Shaping a nanobody against a YopX domain protein

A glutamate on one of the target's helices lay against two of the nanobody's binding loops, in a site lined with acidic and polar side chains. The target was a YopX domain-containing protein from Bacteroidota. All structures here were computed, and every statement about binding is a prediction drawn from a modelled interface, with nothing measured.

Target sequence: MKTQSVWMSYDLGIKGDYPGLYKWLDTNEAKECGNSVTYFKYKFSSDVMTELINDLQENIEFKNGDRVYAIFKHKNNDGKISTVGKFIIGNRKASPWEGYAPIDEDILDQ

Starting nanobody: DVQLVESGGGLVQPGGSLRLSCAASESGYFTKSSAWYRQGPGEQRELVAVIFGKGVISYADSVKGRFTISRDNAKNMVYLLMSNLRPEDTAVYYCNRKWQTPWGQGTQVTVSS

Modelled complex:
Amino acid sequence: MKTQSVWMSYDLGIKGDYPGLYKWLDTNEAKECGNSVTYFKYKFSSDVMTELINDLQENIEFKNGDRVYAIFKHKNNDGKISTVGKFIIGNRKASPWEGYAPIDEDILDQ
Amino acid sequence: DVQLVESGGGLVQPGGSLRLSCAASESGYFTKSSAWYRQGPGEQRELVAVIFGKGVISYADSVKGRFTISRDNAKNMVYLLMSNLRPEDTAVYYCNRKWQTPWGQGTQVTVSS
């Protein structure tokens, strides 16, 4: 039996299906990793991504704007192991910290 | 509790074919996920094939291209068509939803010359 460590964050709105999500997390023996972040060992047959996405969608009622981000290690066809991080439900939004770093510009006092 | 009855196993030569069937006592049991598992002697039960409620299918790498999962929701049945069987496919085969209890008795598949 194959298992894969998965770190998963979720971003559901106020009306999100938290009962469905929490039941799923508990069933998969997930561990709390801070605000809206969880860790579990996911049991799968072949493709973690496909199985995880469909498993979640089957058990959790996702709404427009809901997001789930997953991090796991993936073995490529070449045998290389890489860390994959991506939104498996929903899409990345603009970063709220964008613009906080100083702009590297040459200001000449003229 | 749901009653799960697997059938269609038997003794077959390498390269042969078998069609496994699974009946569930509860109507609609397989409308979400439907899966086949197998367990060899002294081994843990492993997921062989799954078909999700939306029709997405996934297979274990060891059986891709040789096994086909299907279901008939009107009859509350799940099937596994096994082709080009190999000795390493020898196991007791079980049906269920994805990793749910209870389990049926299973059906024995033996691939031997």

Numbering runs sequentially along each chain and follows no antibody scheme. Each mutant was compared with the parent, meaning the best design so far.

When Gly53 to Ser and Val56 to Leu were introduced in CDR2, the predicted complex was weaker. In the parent, the Gly53 backbone hydrogen-bonded to the target's Glu58, and Val56 rested on the target's Asn54. The mutant had no reliable pose, and either enlargement could have been responsible.

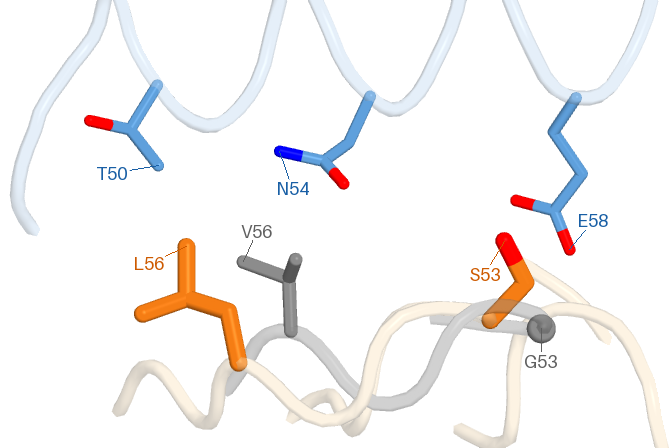
Gly53 to Ser and Val56 to Leu near target Thr50, Asn54 and Glu58, with old side chains gray, new ones orange and target residues blue. In every panel, a dashed line is a polar contact in that particular model; the description keeps to bonds found in a majority of the models.

For Lys54 to Ser with Tyr59 to Phe, both in CDR2, the prediction was flat. The nanobody's Ser54 traded a glancing contact with target Gln57 for a hydrogen bond to target Asn54, while Phe59 lost a backbone hydrogen bond to target Ser46. Gain and loss may have cancelled, and the parent stayed.

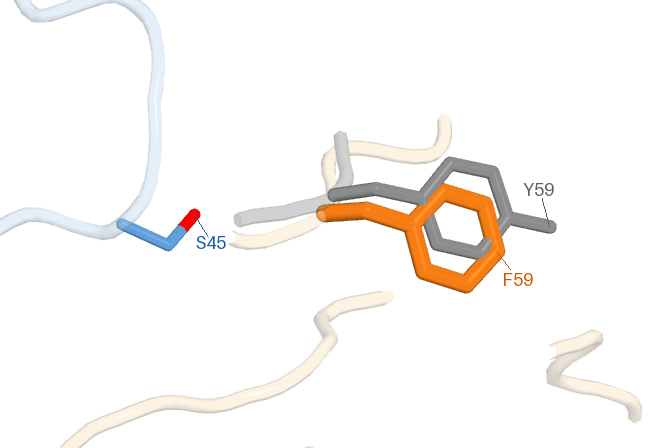
Tyr59 to Phe beside target Ser45.

With Tyr59 to Leu alone, predicted binding was better, and this mutant became the parent. Leu59 kept the backbone bond to target Ser46, so that bond needed no aromatic ring. In CDR1, Lys32 gained a hydrogen bond to the backbone of target Glu58. The smaller side chain may have let the nanobody settle differently.

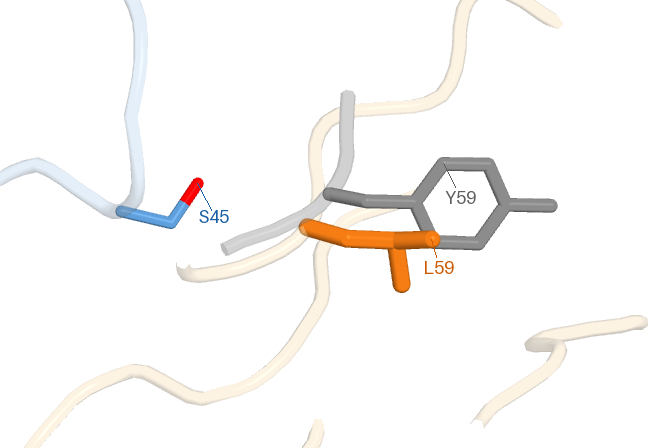
Tyr59 to Leu beside target Ser45.

When Lys32 to Tyr was introduced, the modelled complex was far weaker. The slender, flexible lysine had reached the backbone of target Glu58, and a rigid ring perhaps could not do the same. No convincing pose emerged.

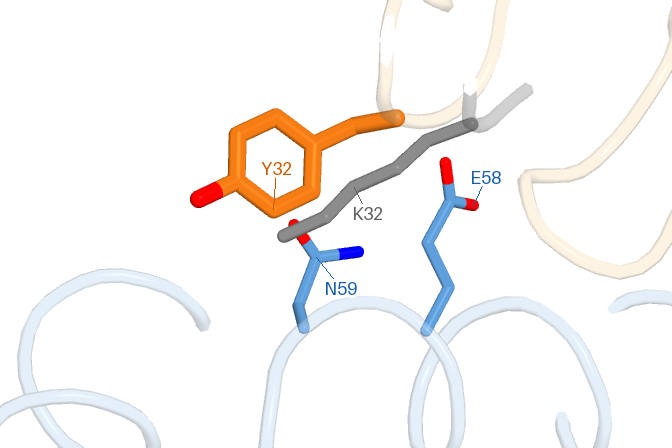
Lys32 to Tyr near target Glu58 and Asn59.

The call for Phe52 to Ile in CDR2 was a steep fall in predicted binding. The ring had lain across the target's helical Glu51, Asn54, Asp55 and Glu58, and without it the nanobody could not be placed reliably. Even polar side chains offer carbon surfaces to pack against, and a compact, branched isoleucine probably covered too little of them.

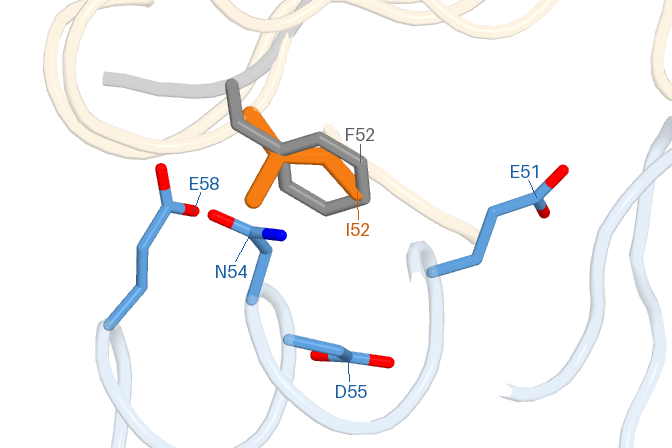
Phe52 to Ile, overlaid on the parent's pose, with target Glu51, Asn54, Asp55 and Glu58.

With Phe52 to Asn and Ser58 to Tyr, expected binding was far poorer. The nanobody's Ser58, in CDR2, had hydrogen-bonded to target Ser45, Ser46 and Glu51. This mutant both removed the ring from the helix and put bulk into that small polar niche, and its placement was uncertain.

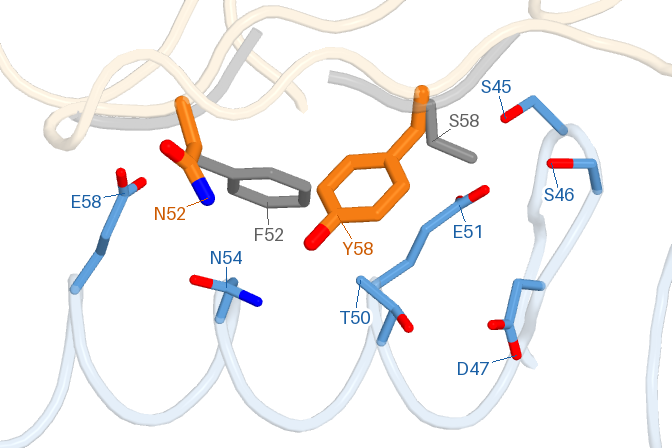
Phe52 to Asn and Ser58 to Tyr, overlaid on the parent's pose, with target residues including Ser45, Ser46, Glu51 and Asn54.

When Phe52 to Tyr, Gly53 to His and Gln100 to Leu were introduced, the predicted complex was much weaker, without a dependable pose. In CDR3, Gln100 had only grazed target Thr27, which made the CDR2 swaps likelier causes. Tyrosine adds just a hydroxyl to the ring, but its effect could not be separated from the others.

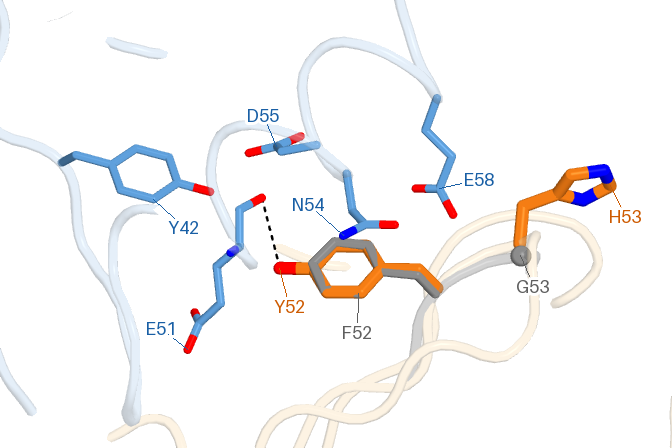
Phe52 to Tyr and Gly53 to His near target Tyr42, Glu51, Asn54, Asp55 and Glu58.

For Ser58 to Arg, predicted binding was sharply down, and no trustworthy pose was found. A positive charge might seem suited to the nearby target Glu51. However, the serine had made short-range hydrogen bonds in a space that was probably too tight for arginine.

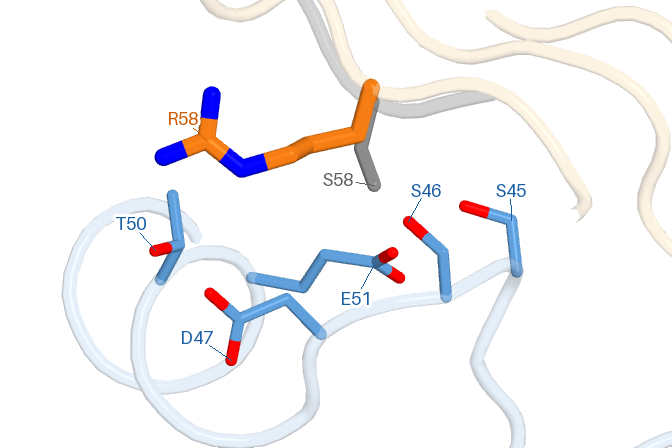
Ser58 to Arg, overlaid on the parent's pose, with target Ser45, Ser46, Asp47, Thr50 and Glu51.

With Phe52 to Asp and Lys98 to Phe, computed binding was far poorer and the pose unresolved. Lys98, in CDR3, had formed salt bridges with target Glu51 and Asp55, plus hydrogen bonds to target Tyr42 and the Lys43 backbone. Phenylalanine's side chain can make none of these, and Asp52 would bring negative charge to an already acidic helix.

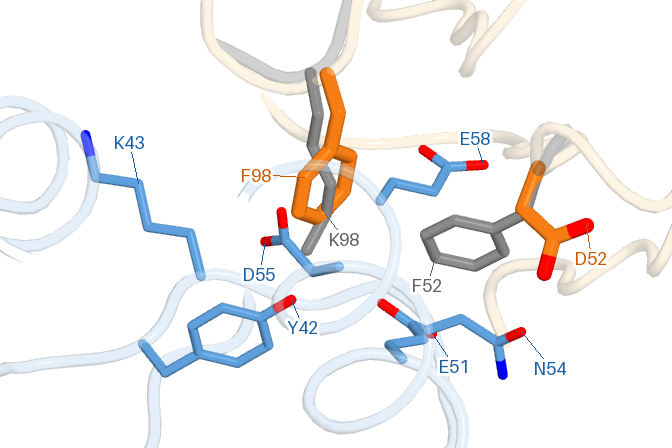
Phe52 to Asp and Lys98 to Phe, overlaid on the parent's pose, with target residues including Tyr42, Lys43, Glu51 and Asp55.

When Lys32 to Leu, Lys54 to Arg and Leu59 to Ile were introduced, the modelled complex was weaker. The pose shifted, with Leu32 lying against target Lys23, Thr27 and Asn59, and Arg54 engaging target Gln57, Glu58, Asn59 and Glu61. Meanwhile Ile59 lost the bond to target Ser46, and the backbone of the nanobody's Ser33 switched from target Glu58 to Asn59. The new contacts apparently did not repay the loss of the old ones.

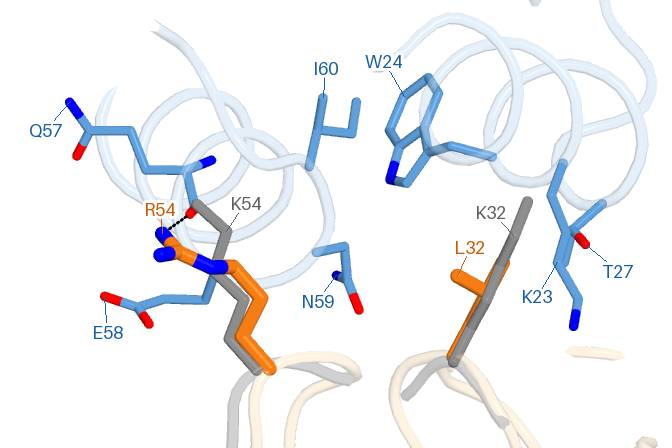
Lys32 to Leu and Lys54 to Arg, with the parent overlaid on the new pose, near target residues including Lys23, Thr27, Gln57, Glu58 and Asn59.

The call for Ser58 to Thr with Trp99 to Gln was a large rise in predicted binding, and both swaps were carried forward. Thr58 kept hydrogen bonds to target Ser45 and Glu51 while adding only a methyl group. In CDR3, Trp99 had leaned on target Lys43, whereas Gln99 merely brushed it. The framework's Tyr37 and Arg45 gained contacts with target Met1, although Lys98 lost its salt bridge to target Glu51. Shedding the bulky tryptophan may have helped the framework engage, but neither swap was tested alone.

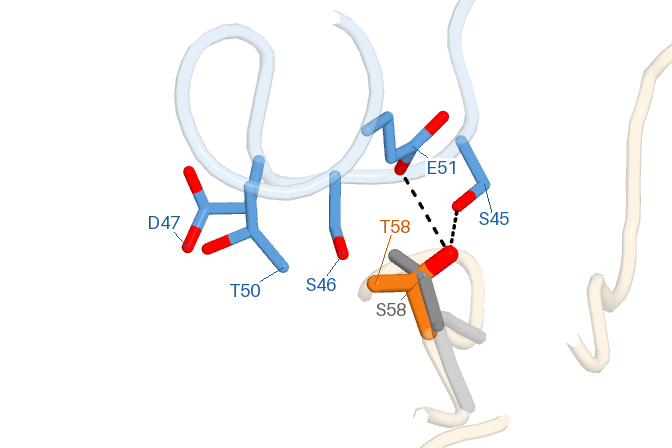
Ser58 to Thr among target Ser45, Ser46, Asp47, Thr50 and Glu51.

With Phe52 to Leu and Gln100 to Ala, expected binding was much poorer, and the nanobody had no reliable placement. Since Gln100 had hardly met the target, the lost ring was the likelier cause. As with isoleucine, hydrophobicity alone seemed insufficient.

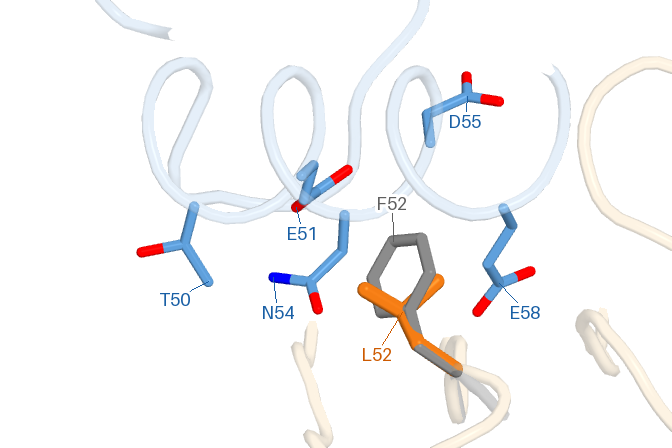
Phe52 to Leu, overlaid on the parent's pose, with target Thr50, Glu51, Asn54, Asp55 and Glu58.

When Ser33 to Ala, Val56 to Pro and Gln99 to Leu were introduced, the predicted complex was far weaker. Ala33 kept the backbone bond to target Glu58, and Leu99 packed against target Lys43. Pro56 largely lost touch with target Asn54, and Phe52 no longer reached target Glu58. Proline may have distorted CDR2, though these modest changes did not fully explain so large a drop.

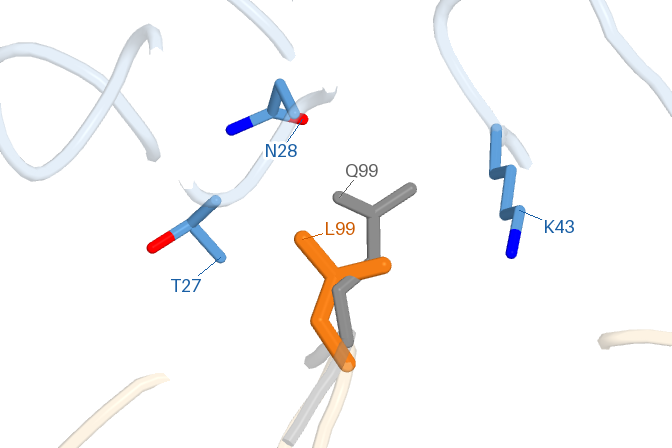
Gln99 to Leu near target Thr27, Asn28 and Lys43.

For Ser34 to Ala in CDR1, predicted binding was about level, and the swap was not kept. Neither residue made lasting contact with the target.

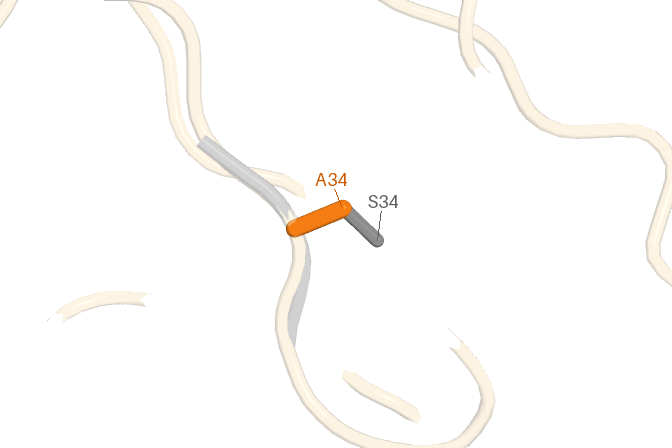
Ser34 to Ala, with no target residue close enough to be drawn.

With Tyr29 to Phe, Ser34 to Ala and Gly53 to Met, computed binding was better, and all three were kept. Met53 preserved the backbone bond to target Glu58 and packed against that residue, as Phe52 ceased to. The nanobody's Ser33 added a hydrogen bond to the same glutamate, and Gln99 settled on target Thr27. Phe29 and Ala34 stayed clear of the target, and Ala34 had been neutral alone, so the flexible methionine was the likeliest contributor, though it was not isolated.

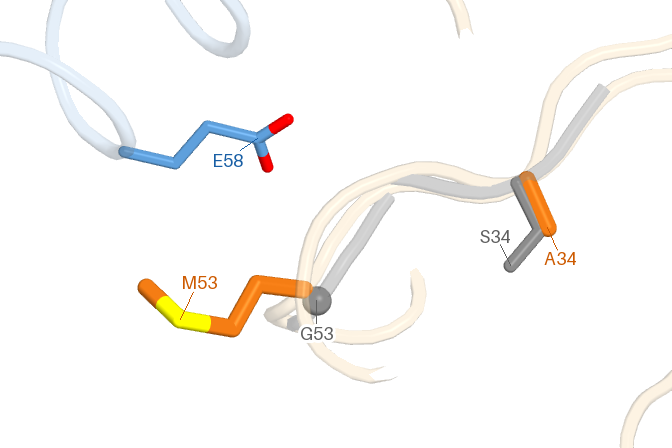
Gly53 to Met and Ser34 to Ala, with target Glu58.

When Thr58 to Val and Lys98 to Gly were introduced, the modelled complex was far weaker, with no credible pose. Valine matches threonine in shape but lacks the hydroxyl that bonded to target Ser45 and Glu51. Glycine gave up the lysine's bonds to target Tyr42 and Lys43. Either loss might have sufficed.

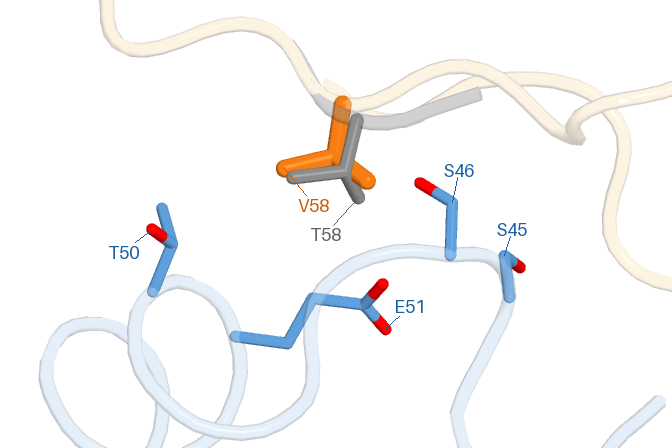
Thr58 to Val among target Ser45, Ser46, Thr50 and Glu51.

The best design overall carried Tyr29 to Phe, Ser34 to Ala, Gly53 to Met, Ser58 to Thr, Tyr59 to Leu and Trp99 to Gln. It was predicted to bind far better than the starting nanobody, with moderate confidence in the modelled interface.

Final nanobody: DVQLVESGGGLVQPGGSLRLSCAASESGFFTKSAAWYRQGPGEQRELVAVIFMKGVITLADSVKGRFTISRDNAKNMVYLLMSNLRPEDTAVYYCNRKQQTPWGQGTQVTVSS

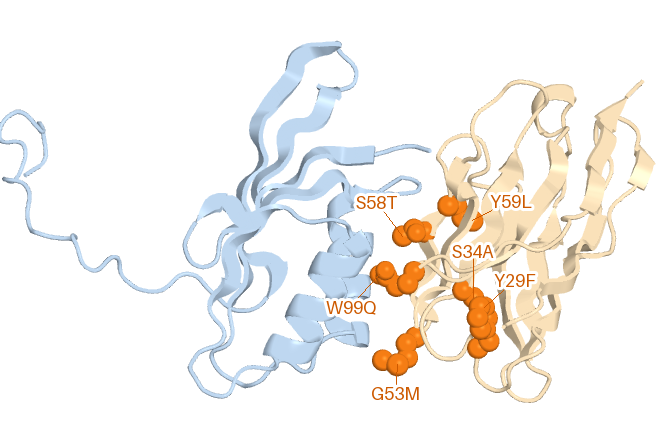
The final complex, with the target pale blue, the nanobody pale orange and side chains that differ from the start as orange spheres.

For this target, the predictions favored a nanobody with Phe52 spread over the target's Glu51, Asn54 and Asp55, and Val56 beside it. They favored a small hydroxyl-bearing side chain at nanobody position 58, facing target Ser45 and Glu51, and Lys98 reaching target Tyr42 and the Lys43 backbone. The target's Glu58 was held by the nanobody's Lys32, Ser33 and Met53, while Leu59 bonded through its backbone to target Ser46 and Gln99 offered a polar side chain to target Asp55. The predictions disfavored aliphatic replacements for Phe52, bulk at position 58 and tyrosine at position 32. Mutants that removed Lys98 or put proline at position 56 also fared poorly, though always alongside other swaps.